# Shaping a nanobody against a Vibrionaceae ABM domain

The target, an ABM domain-containing protein from Vibrionaceae: MLSVVAFITPKSEFYAECKQKAEGILTATRGEAGCLRFELYENKAKDQLILVENWVDQAALDEHYSQPYITPIFEFYKTALTQEPQIHKMINVEG

The starting nanobody: QVQLQESGGGLVQPGGSLRLSCAASGTTYPRPYMGWYRQAPGKERELVASILADILEMYAESVEGRFTISRDNVKNTLYLQMNSLKPEDTAMYYCRDQIDDSWGQGTQVTVSS

The site spans a helical face of the target, including Asp62, Tyr65 and Phe74, a loop carrying Glu84 and Pro85, and a strand bearing Ile87 and Lys89. Numbering is sequential along each chain, not by antibody convention.

All structures here are predicted, and every binding outcome is inferred from them without measurement. Each step mutates the incumbent, the best binder so far, and is compared with it.

## Step 1

In the binder's CDR2, Met58 rests on target Leu81, Gln83 and Glu84; in CDR3, Gln98 grazes target Glu84 and Ile87. How does binding shift with phenylalanine in place of Met58 and lysine in place of Gln98?

Predicted binding shifts upward, and this becomes the incumbent. Phe58 lies against target Gln83 and Glu84. Lys98 forms a salt bridge with that glutamate, which also gains hydrogen bonds from binder Tyr33 and Ser50. This network may outweigh a lost backbone hydrogen bond to target Lys78, though neither mutation is tested alone.

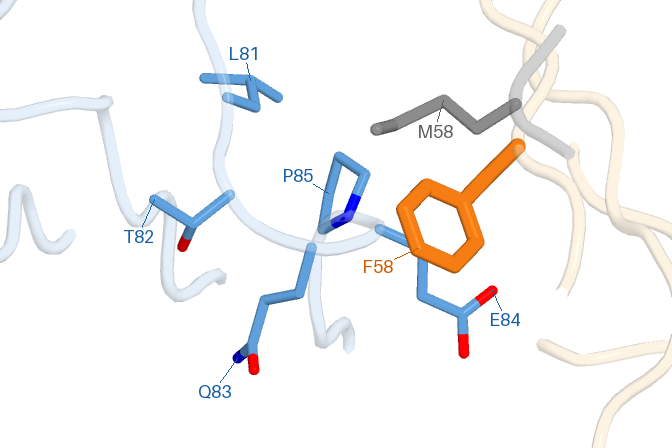
Phenylalanine in place of Met58 near target Gln83 and Glu84, with the old side chain gray, the new orange and target residues blue. In every panel, a dashed line is a polar contact in that particular model; only those that persist from model to model count as bonds in the text.

## Step 2

Binder Ala53 (CDR2) sits against target Tyr65 and Phe74, and Ile99 (CDR3) against target Ile87 and Lys89. What do glutamine in place of Ala53 and asparagine in place of Ile99 do to affinity?

Predicted affinity decreases sharply. No reliable complex emerges, perhaps because both mutations put polar amides into nonpolar contacts.

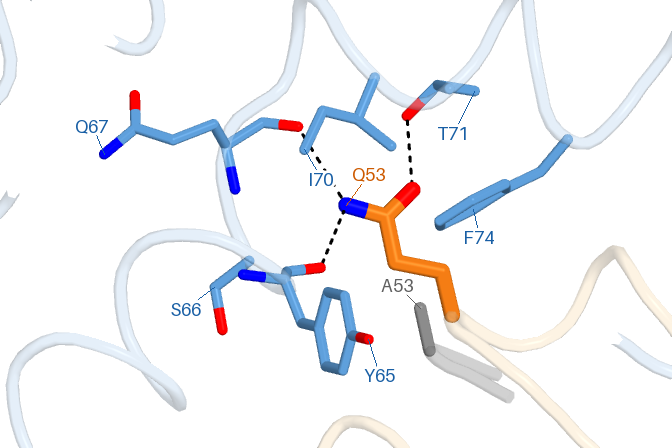
Glutamine in place of Ala53, near target Tyr65 and Phe74.

## Step 3

Binder Ser50 (CDR2) hydrogen-bonds to target Glu84. Will lysine in place of Ser50 strengthen engagement?

No, predicted engagement is far weaker, with no dependable pose. The charge complements glutamate, but lysine is probably too long for this spot.

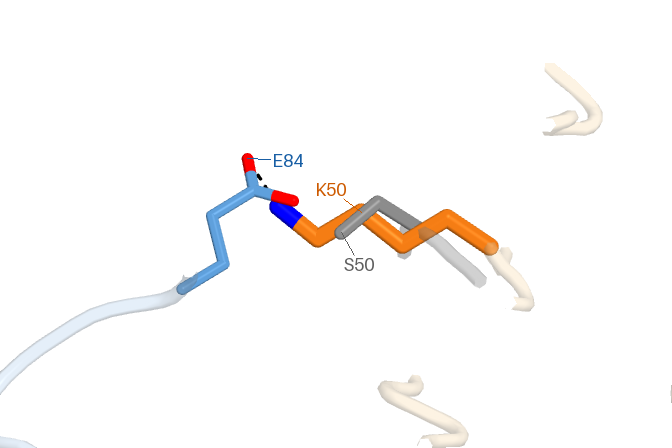
Lysine in place of Ser50, near target Glu84.

## Step 4

Binder Pro32 (CDR1) touches target Asp62 and Tyr65, while Lys98 pairs with target Glu84. Which way does binding move with arginine in place of Pro32 and histidine in place of Lys98?

It moves downward in the model. Arg32 takes over binder Arg31's salt bridge to target Asp62. His98 only brushes target Ile87, and target Glu84 loses its salt bridge and both hydrogen bonds, a plausible cost.

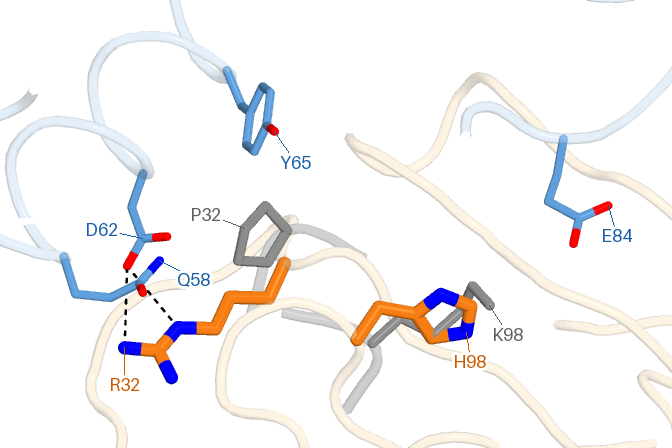
Arginine in place of Pro32 and histidine in place of Lys98, with target Asp62, Tyr65 and Glu84.

## Step 5

Binder Tyr33 (CDR1) contacts target Pro85 and Ile87, hydrogen-bonding to Glu84 and the Pro85 backbone. How does arginine in place of Tyr33 affect affinity?

Computed affinity falls steeply, and the placement becomes uncertain. A flexible cation apparently cannot replace tyrosine's combination of ring and hydroxyl.

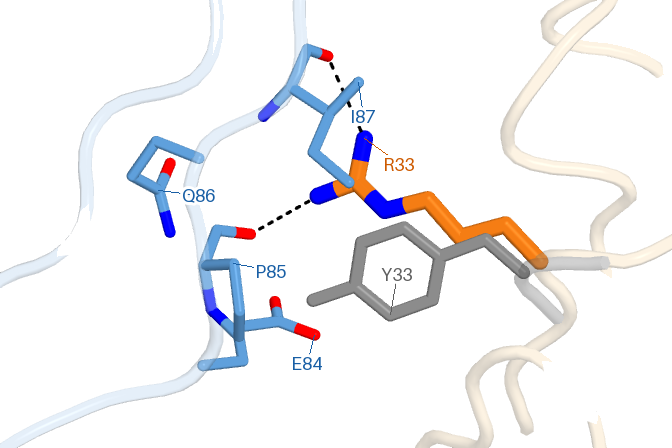
Arginine in place of Tyr33, near target Glu84, Pro85 and Ile87.

## Step 6

In the binder's CDR2, Leu52 touches target Tyr65, Phe74, Pro85 and Ile87; Leu56 touches target Phe74, Tyr77, Lys78 and Pro85. Will isoleucine in place of Leu52 and valine in place of Leu56 tighten the grip?

No, the modelled grip is much weaker. Both still meet target Phe74 but lose Pro85, and binder Ala53 leaves its aromatic partners. Shape seems to matter as well as hydrophobicity.

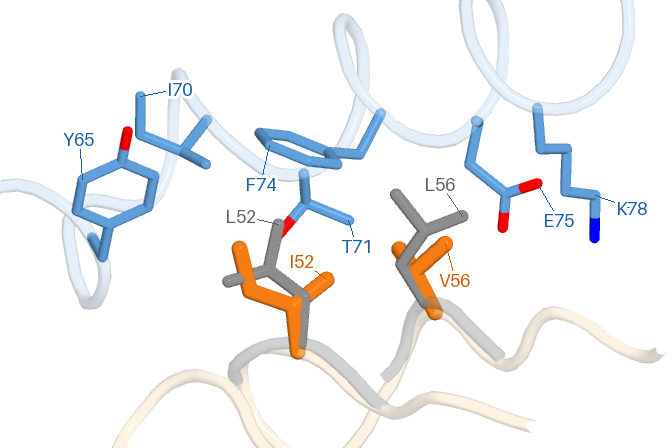
Isoleucine in place of Leu52 and valine in place of Leu56 near target Tyr65 and Phe74, with the old binder laid onto the new pose.

## Step 7

Binder Leu56 lies against the target's Phe74 patch, and Phe58 against target Gln83 and Glu84. How does binding shift with glutamate in place of Leu56 and tyrosine in place of Phe58?

Predicted binding shifts far downward, leaving no credible complex. Burying a carboxylate could explain it, but the tyrosine's share is unknown.

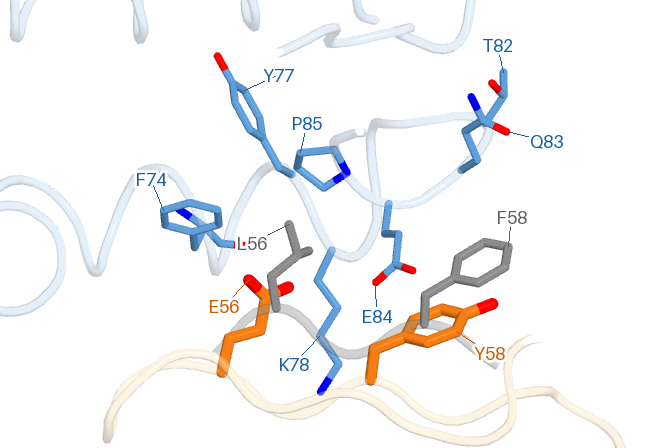
Glutamate in place of Leu56 and tyrosine in place of Phe58, near target Phe74 and Glu84.

## Step 8

Binder Tyr33 and Leu56 both touch target Pro85. What happens to affinity with asparagine in place of Tyr33 and glutamine in place of Leu56?

Expected affinity drops greatly, and the model finds no trustworthy pose. The amides presumably supply too little nonpolar surface.

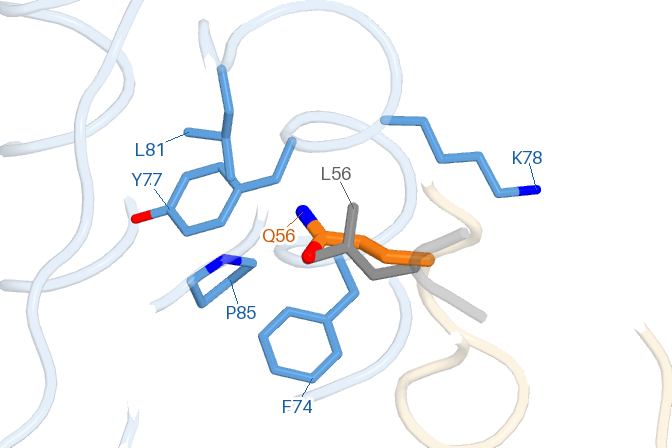
Glutamine in place of Leu56 near target Phe74 and Pro85, with the variant laid onto the earlier design's pose.

## Step 9

Binder Ile99 leans on target Ile87 and Lys89. Will valine in place of Ile99 give stronger engagement?

No, predicted engagement is much weaker. Valine keeps target Lys89 but loses Ile87, suggesting that isoleucine's extra carbon supplies necessary reach.

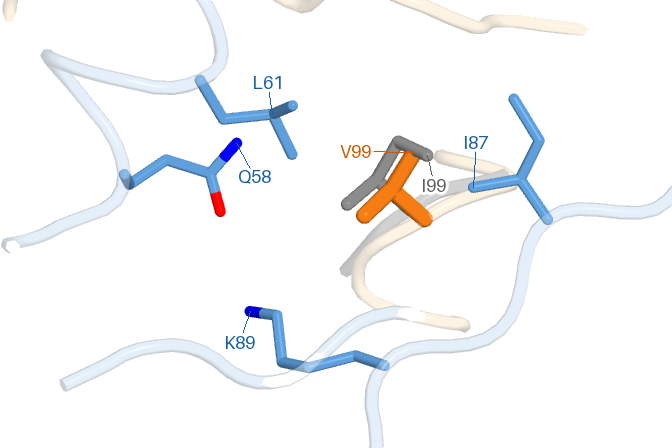
Valine in place of Ile99, near target Ile87 and Lys89.

## Step 10

Binder Arg31 (CDR1) touches target Gln58 and pairs with Asp62; Ile55 (CDR2) rests on target Thr71, Phe74 and Glu75. Where does binding go with leucine in place of Arg31 and arginine in place of Ile55?

The prediction shifts downward. Leu31 finds no lasting partner, and Arg55 keeps only target Phe74. Lost charge pairing and thinner packing may both contribute.

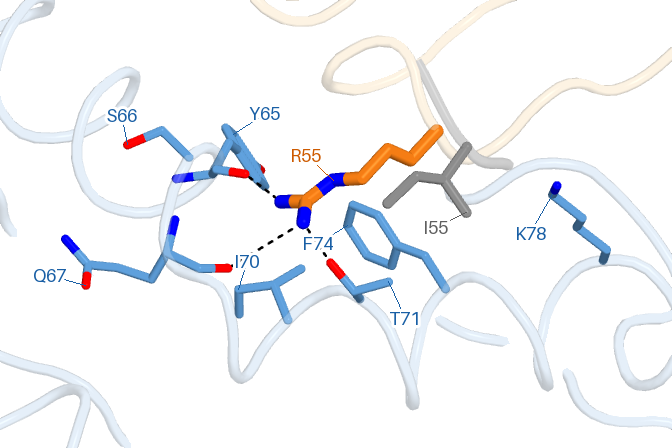
Arginine in place of Ile55, near target Thr71 and Phe74.

## Step 11

Binder Tyr29 (CDR1) touches target Asp62, and Ile99 meets target Ile87 and Lys89. How does affinity respond to alanine in place of Tyr29 and aspartate in place of Ile99?

Modelled affinity decreases markedly. Ala29 loses contact, while Asp99 gains a backbone hydrogen bond with target Lys89 but approaches the like-charged target Asp62. Salt bridges from binder Arg31 and Asp100 vanish, so repulsion may compound lost packing.

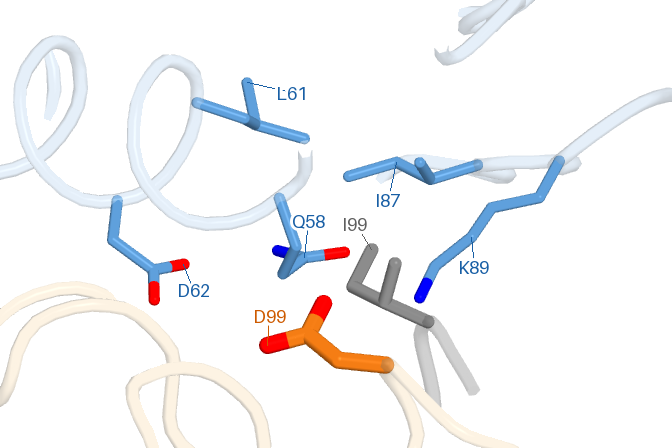
Aspartate in place of Ile99, near target Asp62, Ile87 and Lys89.

## Step 12

Binder Asp54 (CDR2) has no persistent contact with the target. Will glycine in place of Asp54 strengthen engagement?

Yes, predicted engagement is stronger, making this the incumbent. Gly54 has no steady partner either, but binder Tyr29 now packs against and hydrogen-bonds to target Glu63. The cause is unclear; added loop freedom or less negative charge near an acidic surface might help.

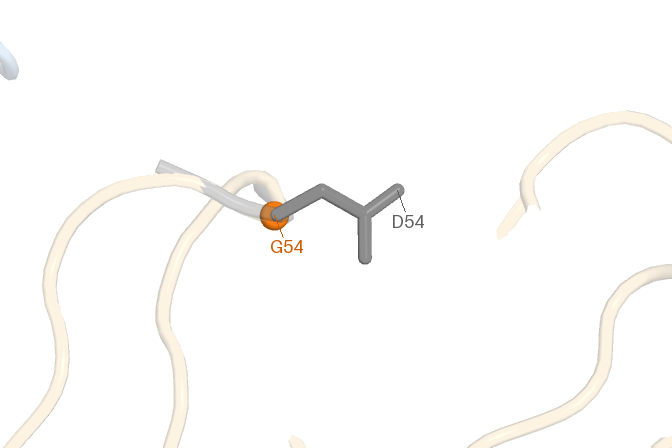
Glycine in place of Asp54, with no target residue close enough to draw.

## Step 13

Binder Arg31 touches target Gln58 and pairs with Asp62; Asp100 (CDR3) hydrogen-bonds to target Gln58 and pairs with Lys89. How does binding shift with lysine in place of Arg31 and asparagine in place of Asp100?

Computed binding shifts upward, and the pair joins the incumbent. Lys31 preserves its salt bridge, Asn100 hydrogen-bonds to target Gln58 and Lys89, and binder Ile99 gains target Leu61. Snugger packing may help, but the credit cannot be divided.

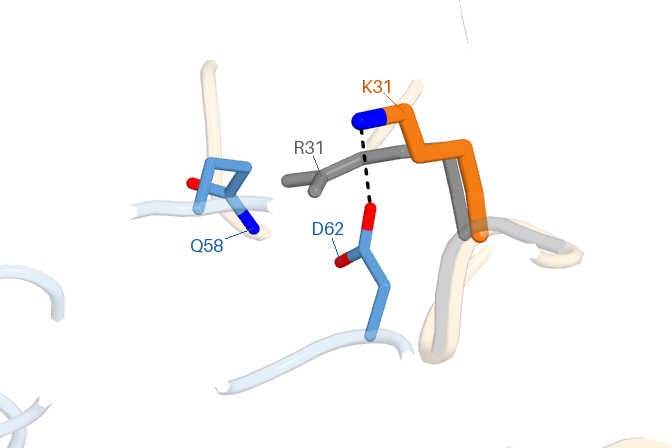
Lysine in place of Arg31, near target Gln58 and Asp62.

## Step 14

Binder Leu52 spans target Tyr65, Phe74, Pro85 and Ile87; Ile99 meets target Leu61, Ile87 and Lys89. What do glutamate in place of Leu52 and leucine in place of Ile99 do to affinity?

Predicted affinity plunges, with no convincing pose. Charge in a hydrophobic patch is a likely problem, though altered branching may also count.

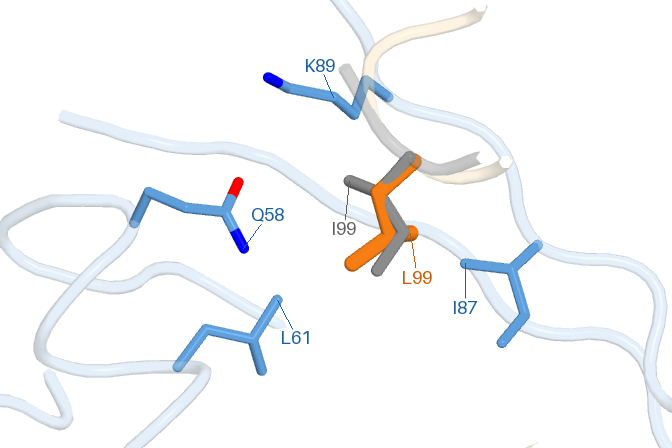
Leucine in place of Ile99, near target Leu61, Ile87 and Lys89.

## Step 15

Binder Leu56 nestles among target Phe74, Tyr77, Lys78 and Pro85. Will arginine in place of Leu56 tighten the hold?

No, the predicted hold is far weaker and the pose unresolved. Together with the earlier variants, this suggests a pocket suited to leucine's size and nonpolar character.

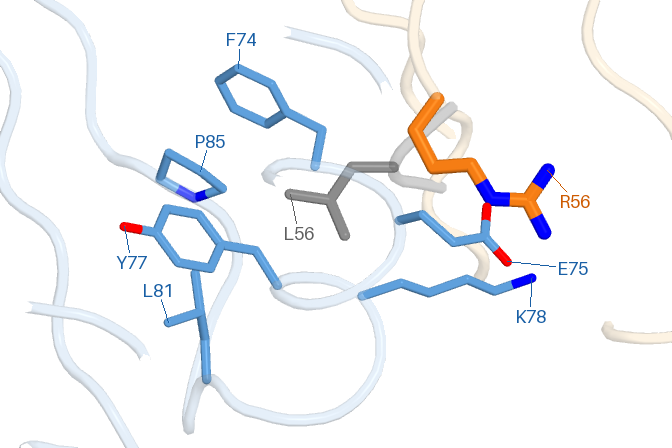
Arginine in place of Leu56, near target Phe74, Tyr77 and Lys78.

## Step 16

Binder Pro30 (CDR1) skims target Asp62 and Ser66, while Ile99 packs against target Leu61, Ile87 and Lys89. How does binding move with serine in place of Pro30 and valine in place of Ile99?

Modelled binding moves sharply downward. Both new residues make only glancing contacts, and binder Tyr29 loses target Glu63. Valine's short reach probably contributes, as in step 9.

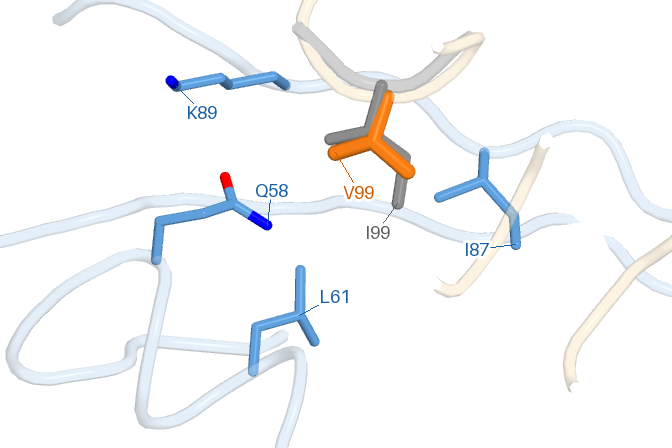
Valine in place of Ile99, near target Leu61, Ile87 and Lys89.

## Step 17

Binder Ala53 abuts target Tyr65 and Phe74, and Ile99 covers target Leu61, Ile87 and Lys89. How is affinity affected by tyrosine in place of Ala53 and threonine in place of Ile99?

Expected affinity decreases greatly. Tyr53 hydrogen-bonds to target Gln58 and Asp62 but leaves Phe74, and binder Lys31 loses its salt bridge. Thr99 retains only target Lys89. The new bonds apparently cannot repay these losses.

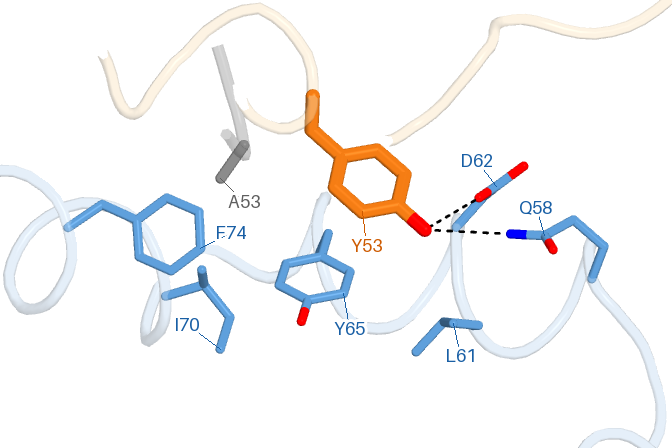
Tyrosine in place of Ala53, near target Gln58, Asp62 and Tyr65.

## Step 18

Binder Tyr33 packs against target Glu84 and Ile87, hydrogen-bonding to Glu84 and the Pro85 backbone. Will glutamate in place of Tyr33 strengthen engagement?

No, predicted engagement is weaker. Glu33 loses those interactions and faces the like-charged target Glu84. As with arginine, losing the ring and hydroxyl probably matters; the contacts do not explain why glutamate costs less.

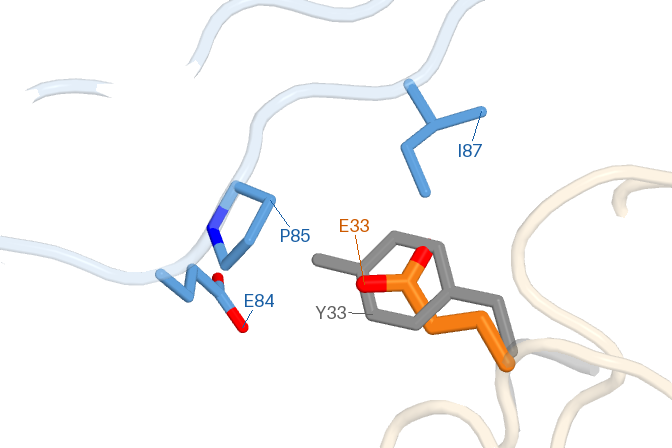
Glutamate in place of Tyr33, near target Glu84, Pro85 and Ile87.

## Step 19

Binder Leu52 sits against target Tyr65, Phe74, Pro85 and Ile87, and Lys98 pairs with target Glu84. How does binding shift with lysine in place of Leu52 and phenylalanine in place of Lys98?

Predicted binding shifts far downward, without a reliable complex. Burying a charge and removing a salt bridge could each be responsible.

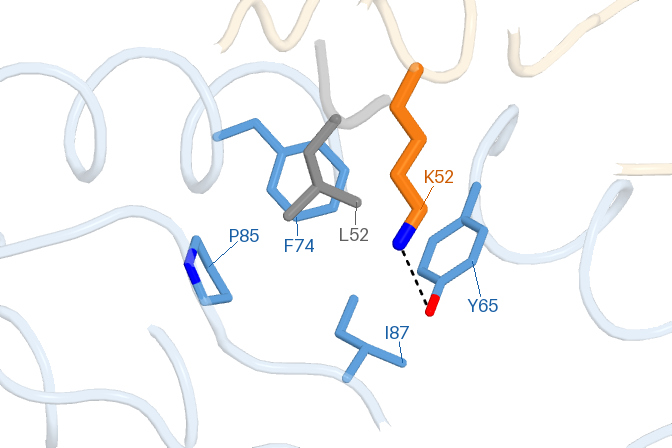
Lysine in place of Leu52, near target Tyr65, Phe74 and Ile87.

## What does this target want from a binder?

The best design is the incumbent from step 13, carrying Lys31, Gly54, Phe58, Lys98 and Asn100. Its modelled interface is confident, and its predicted binding is far better than the start's.

Its sequence: QVQLQESGGGLVQPGGSLRLSCAASGTTYPKPYMGWYRQAPGKERELVASILAGILEFYAESVEGRFTISRDNVKNTLYLQMNSLKPEDTAMYYCRDKINDSWGQGTQVTVSS

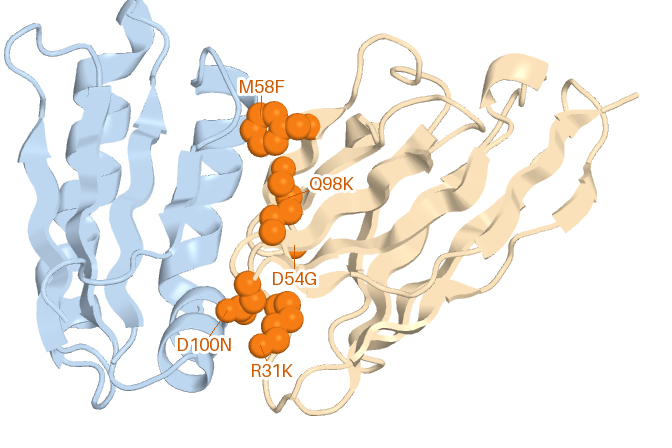
The final complex, with the target pale blue, the binder pale orange and side chains that differ from the start as orange spheres.

The predictions favor a closely fitted hydrophobic core: binder Leu52, Ala53, Ile55 and Leu56 around target Phe74, and binder Ile99 across target Leu61, Ile87 and Lys89. Single mutations support Leu56 and Ile99; evidence for the others comes from pairs.

Around that core, they favor binder Tyr33, a small Ser50 and a positive Lys98 converging on target Glu84, with Phe58 packed alongside. Binder Lys31 pairs with target Asp62, Asn100 hydrogen-bonds to target Gln58 and Lys89, and glycine is preferred to aspartate at binder position 54.

They disfavor charged, polar or shortened side chains in the core, replacing binder Tyr33, and crowding binder position 50 with lysine, even when the new charge complements the target.